Designing a small helical binder for a TtsA-like protein from Acetobacter

The chemical problem at this site is how to cover a mostly helical surface where leucines and alanines lie among polar and charged side chains. Burying the nonpolar groups can pay, but any polar group buried with them needs a partner to replace water. The target is the TtsA-like glycoside hydrolase family 108 domain-containing protein from Acetobacter, possibly just one domain of it, and the binder has 65 residues in three helices. Every structure and every effect on binding here comes from computation, with nothing measured.

Target sequence: MTAPNLPACLDFTLHWEGGFQNNPNDAGNYLYGTIGGGPLIGTNMGITPRTLMSWLDRPLLASDMRDLTRETAAAIYRTRFWNTVYGDSLSAGVDLMGFDHAVMAGPDYSLAEIGTAQAASVDAQTKWLDAERMKLVQLRLTVPADGIFGPVTRAALSQRPVAQNALHILYLGQLQEQYYRRLSGFTTFGIGWLNRLRARQTAALNLMDEAHVSA

Starting binder: MRRRYSDEELDELAERRFPVFLERFEEYFAANPELAEAVLNFYRTQEGPARRAFFRVMFRAFLDA

Each design is made from, and compared with, the best one so far, which I call the template. Residues numbered above 100 always belong to the target, and the rest to the binder.

The binder with Y28F/A61V should bind the target far less avidly than the template. Y28, on helix 1, rests against the target's Q164 and L167, while A61, on helix 3, only grazes A163 and H212. The changes remove a hydroxyl from one and add branched bulk to the other. No reliable binding arrangement emerges, so the blame cannot be divided, and the starting binder remains the template.

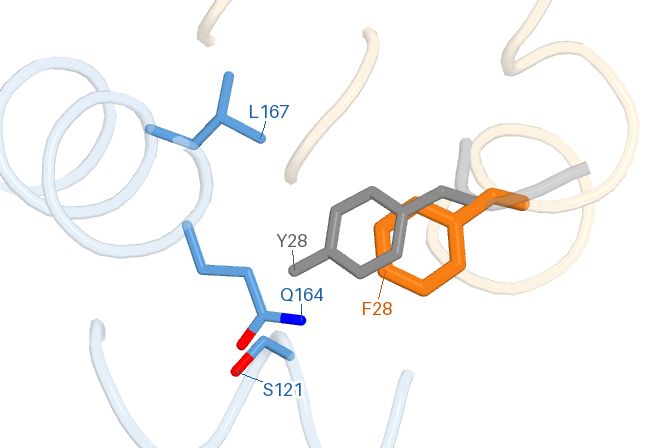
Y28F near the target's S121, Q164 and L167, with the variant overlaid on the earlier pose, the old side chain gray, the new one orange and target residues blue. In every panel, a dashed line is a polar contact in that particular model; the text counts only contacts that most of the models share.

Here P33A/A53Q is predicted to lower binding sharply. P33 begins helix 2 and just brushes the target's A124, and A53 on helix 3 sits against L205. Glutamine may be too long and polar for that spot, and alanine gives up proline's rigidity. Either could matter, since the variant has no dependable pose to inspect.

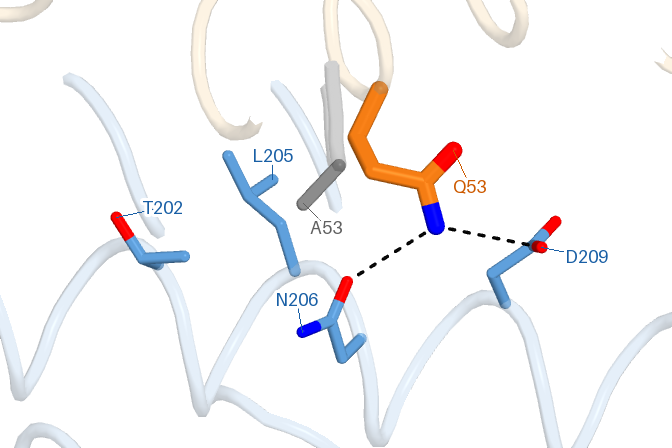
A53Q with the target's T202, L205, N206 and D209.

With P49W, the predicted affinity of the binder for the target falls steeply. P49, early in helix 3, makes only glancing contact with the target's T202, and the tryptophan variant cannot be placed with confidence. Perhaps the large indole does not fit there, but so light an original contact explains little.

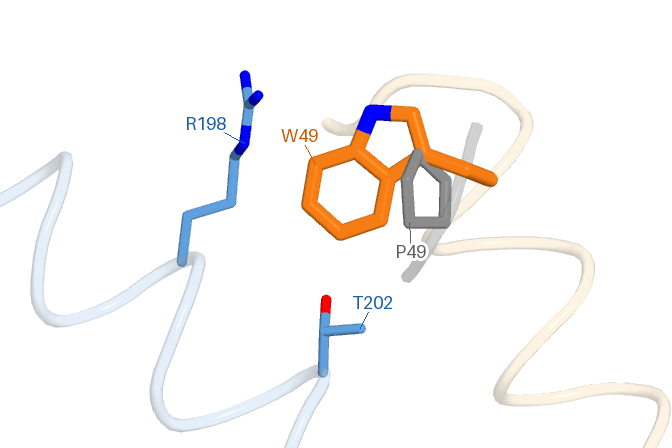
P49W with the target's R198 and T202.

There is reason to expect that Y28F/Y43F makes binding much weaker. Each tyrosine loses its hydroxyl, Y28 beside the target's Q164 and L167, and Y43 at a helix 2 position with no lasting target contact. The pose becomes uncertain. Y28F has now appeared in two failed pairs, which is suspicious but does not isolate it.

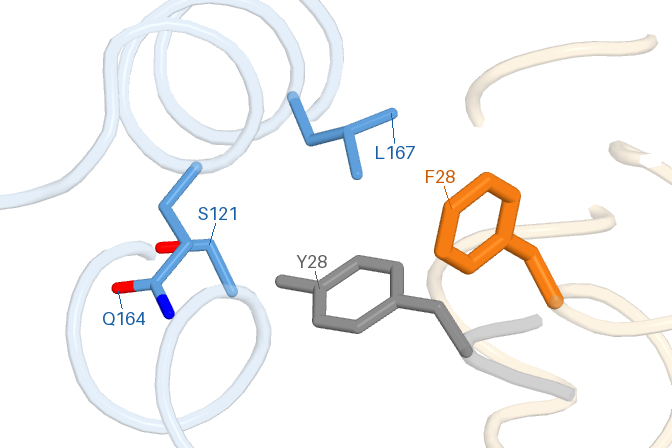
Y28F with the target's S121, Q164 and L167.

The binder with P33K should bind far less avidly than the template. Its pose is unresolved, and losing a faint touch on the target's A124 hardly accounts for that. Proline restricts the backbone and often suits the first turn of a helix, so its job may be to set up helix 2.

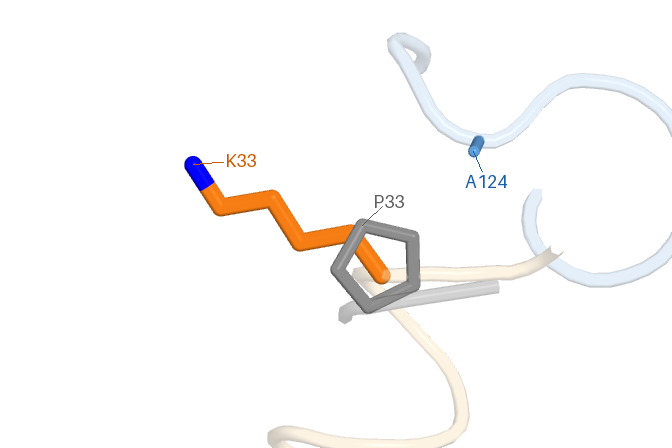
P33K near the target's A124, with the variant overlaid on the earlier pose.

Here A53T is predicted to lower binding, plainly though not drastically. Threonine keeps alanine's contact with the target's L205 and also reaches D209, but the binder shifts. Its Q46 gains a hydrogen bond to the backbone of R198, while Y28 leaves Q164, L35 leaves S121 and R60 leaves V213. I infer that position 53 needs to be small, with extra bulk disturbing the fit elsewhere, which would also agree with the A53Q pair.

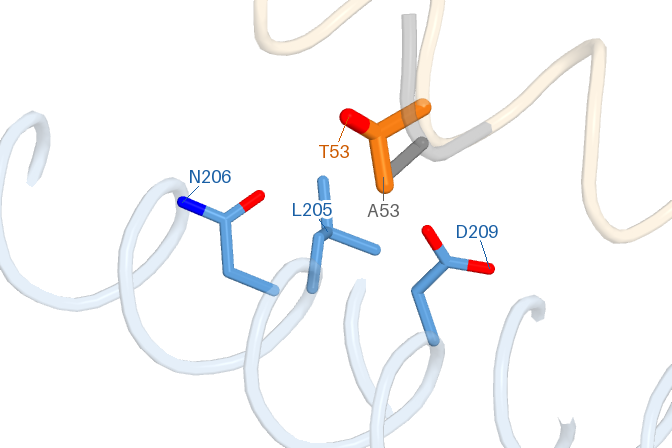
A53T with the target's L205, N206 and D209, the old binder overlaid on the new pose.

With R4L/F54M, predicted affinity drops a long way, and no convincing complex forms. R4, in the opening loop, merely skims the target's V213. F54, on helix 3, lies across the nonpolar patch of A166, L167, L170 and L205. Flexible methionine may fill that space less well than a flat, rigid ring, although R4L could also contribute.

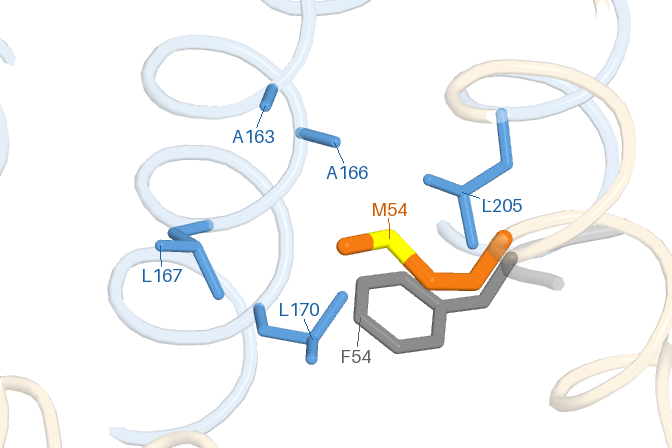
F54M near the target's A163, A166, L167, L170 and L205, with the variant overlaid on the earlier pose.

There is reason to expect that P33V makes binding much weaker. Valine is nonpolar and close to proline in size, so it might have preserved the light contact with the target's A124, yet the binder has no trustworthy pose. With lysine failing too, the likelier requirement is proline's backbone geometry. The starting binder is still the template.

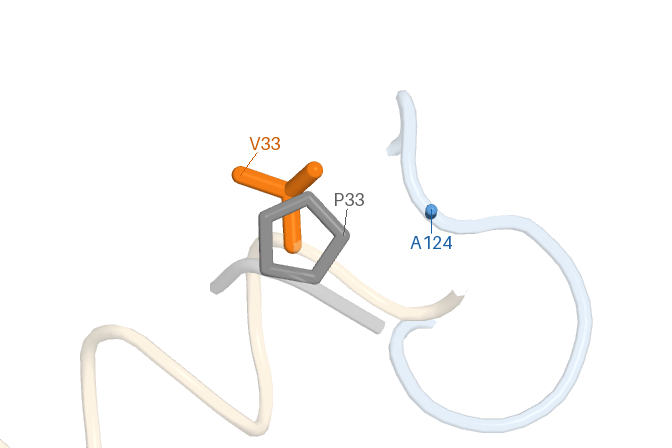
P33V near the target's A124, with the variant overlaid on the earlier pose.

The binder with L35I should bind more avidly than the template. Leucine at this helix 2 position touches the target's A120, S121, L167 and Y171, whereas isoleucine keeps only Y171. Elsewhere, helix 1 engages more fully, with F21 meeting L167 and F25 meeting A163 and L167, though F42 loses L205. Isoleucine branches closer to the backbone, which may let those aromatic rings settle onto the nonpolar surface. The benefit seems to lie outside the changed residue itself. L35I is carried forward into the template.

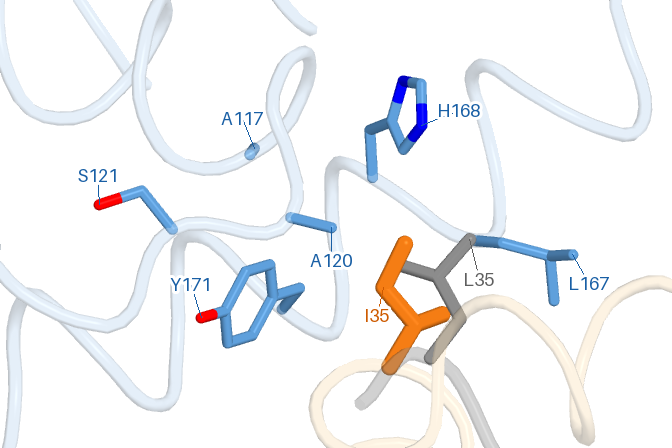
L35I with the target's A117, A120, S121, L167, H168 and Y171.

Here N32L/F42I is predicted to lower binding severely. In this template N32, in the loop before helix 2, hydrogen bonds to the target's R140, and F42 on helix 2 leans on L170 and Q201. Leucine's side chain cannot make that bond, and isoleucine has less reach than phenylalanine. The pair leaves no credible pose, and either loss could be responsible.

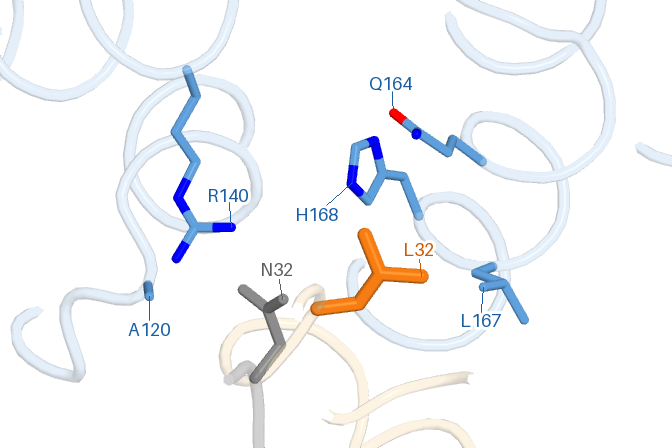
N32L near the target's A120, R140, Q164, L167 and H168, with the variant overlaid on the earlier pose.

With P49K, predicted affinity stays about where it was. Lysine brushes the target's T202 just as proline does, so proline is not essential here. A flexible, charged chain can presumably turn toward water more easily than tryptophan, though that was tried on a different template. The change is not kept.

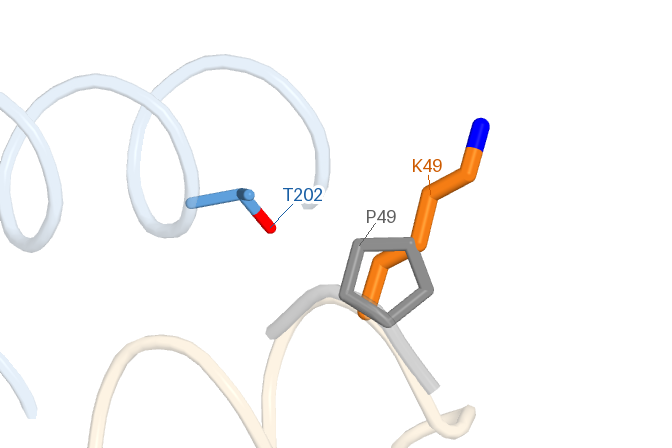
P49K with the target's T202.

There is reason to expect that F54G makes binding far weaker. Glycine removes the ring covering the target's A166, L167, L170 and L205, and no well-defined pose survives. This time F54 is changed alone, which supports its role as a hydrophobic anchor, although glycine may also loosen helix 3.

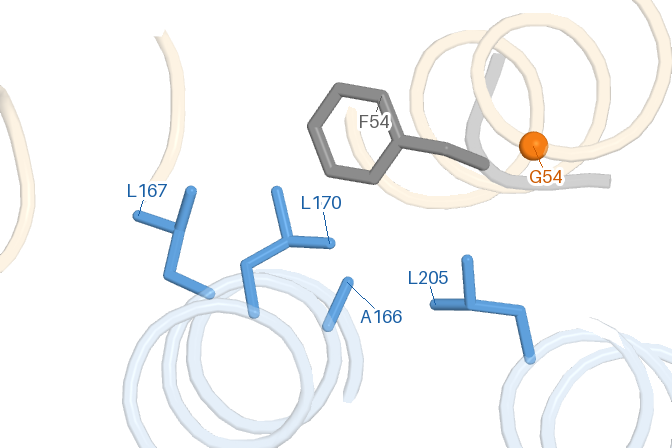
F54G with the target's A166, L167, L170 and L205.

The binder with Y28F alone should bind far less avidly than the template. Y28 here lies against the target's Q164 and L167 and hydrogen bonds to H168. Without the hydroxyl the binder slides, bringing F28 and F25 onto W128. F21 and F25 lose L167 and F25 loses A163, which outweighs, it seems, a new bond from the A38 backbone to Q174 and F42's return to L205. In this template the hydroxyl may be what holds helix 1 in register.

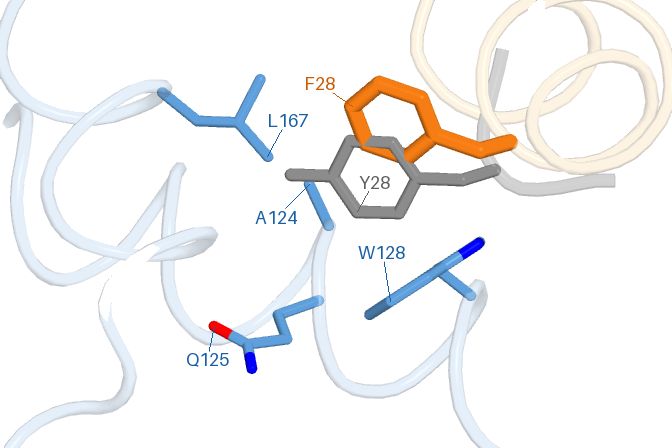
Y28F with the target's A124, Q125, W128 and L167, the old binder overlaid on the new pose.

Here R60H/F62Y is predicted to raise binding. R60, on helix 3, forms a salt bridge with the target's D209 and touches V213. Histidine trades the salt bridge for a hydrogen bond and lies against both D209 and V213. In the closing loop, F62 has no persistent contact, but Y62 reaches A163, which F25 gives up. A compact ring at 60 and a new foothold at 62 could each help, and neither is tested alone. Both join L35I in the template.

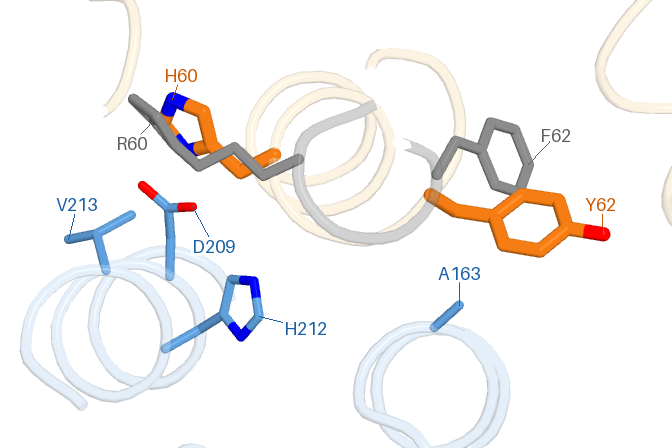
R60H/F62Y with the target's A163, D209, H212 and V213.

With E12R/A50G, predicted affinity is essentially unchanged. Position 12 on helix 1 stays clear of the target with either charge. On helix 3, the backbone of A50 hydrogen bonds to the target's T202, whereas G50 only grazes T202 and L205. That bond appears dispensable, unless the two changes offset each other. The template stays as it is.

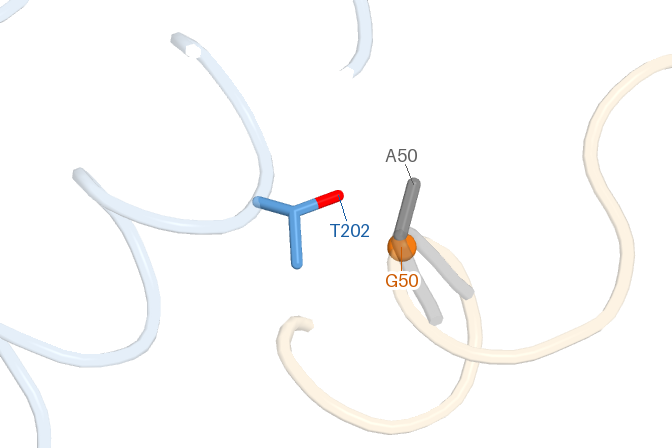
A50G with the target's T202.

There is reason to expect that Y28F, on this newer template, makes binding neither stronger nor weaker. Y28 now contacts the target's S121, Q164 and L167 without a hydrogen bond to H168, and phenylalanine keeps Q164 and L167. The hydroxyl may have less to do here, or the new contacts at 60 and 62 may steady the pose. The same change can thus be costly in one background and harmless in another. Tyrosine is retained.

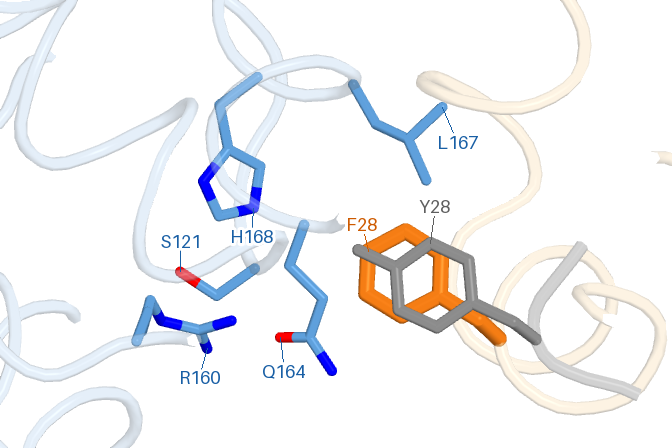
Y28F with the target's S121, R160, Q164, L167 and H168.

The binder with Q46R/F54N should bind far less avidly than the template. Q46, in the loop before helix 3, lies against the target's R198, so arginine would bring like charges together, while asparagine puts a small amide on the patch of A166, L167, L170 and L205. The binder adopts a different pose, with R46 in a salt bridge to D209 and N54 just reaching H212. Losing the ring fits the other results at 54, but charge repulsion may share the blame.

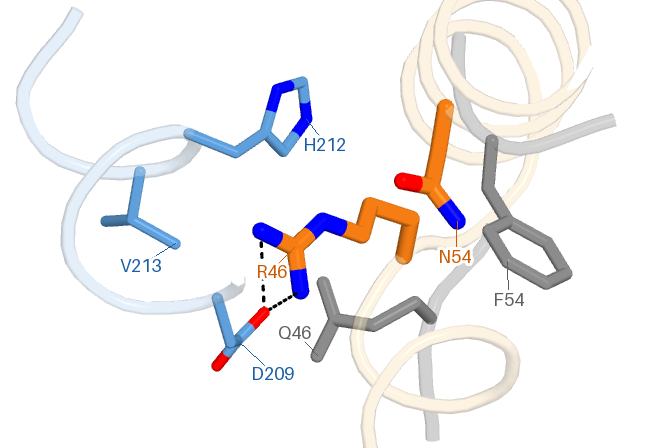
Q46R/F54N with the target's D209, H212 and V213, the old binder overlaid on the new pose.

Here P33N/A61E is predicted to lower binding greatly. P33 has no steady target contact in this template, and N33 only brushes D123. A61 nestles against V162 and H212, while the larger, charged glutamate keeps only H212. The binder shifts, moving F21 and F25 onto W128 and giving N41 a hydrogen bond to E177, as F21 loses L167 and Y28 loses Q164 and L167. Losing the proline could be enough, so glutamate's share is unknown.

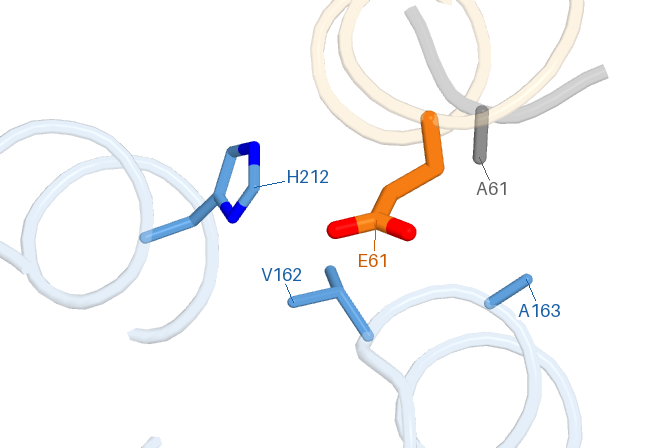
A61E with the target's V162, A163 and H212, the old binder overlaid on the new pose.

The best design overall carries L35I/R60H/F62Y. It is predicted to bind far more strongly than the starting binder, with a confidently modelled interface.

Final binder: MRRRYSDEELDELAERRFPVFLERFEEYFAANPEIAEAVLNFYRTQEGPARRAFFRVMFHAYLDA

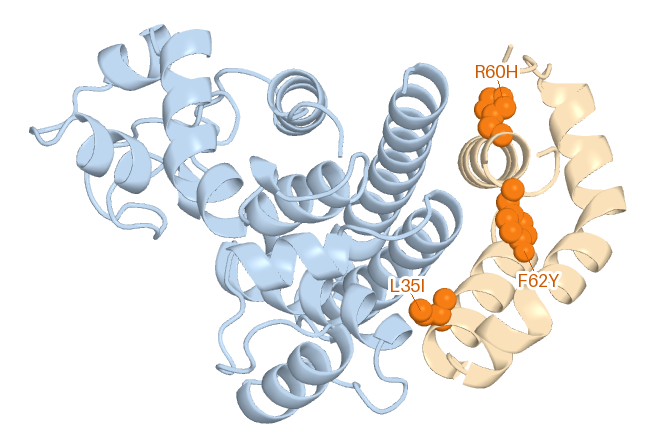
The whole final complex, with the target pale blue, the binder pale orange and the side chains that differ from the start as orange spheres.

What the predictions favor for this target is close nonpolar coverage of A166, L167, L170 and L205, anchored by phenylalanine at binder position 54. Around it, the aromatic F21, F25 and Y28 gather on L167, and V39 and F42 cover L170. Isoleucine is preferred to leucine at 35, where in the final complex it touches S121, L167 and Y171. Tyrosine is the safer choice at 28, though its hydroxyl is not always needed. H60 against D209 and V213 and Y62 against A163 are favored as a pair. Polar partners line the edges, with E34 meeting K127, N41 meeting Q174, R56 meeting N206 and R2 meeting H212, though none of these was tested by a change.

The predictions also favor keeping proline at 33 and a small alanine at 53, and more tentatively alanine at 61, which was only changed in pairs. Position 49 tolerates lysine, and E12R/A50G is tolerated together. Avoid giving up the ring at 54, crowding L205 or putting tryptophan at 49, and distrust new contacts that come at the price of pulling helix 1 off L167 toward W128.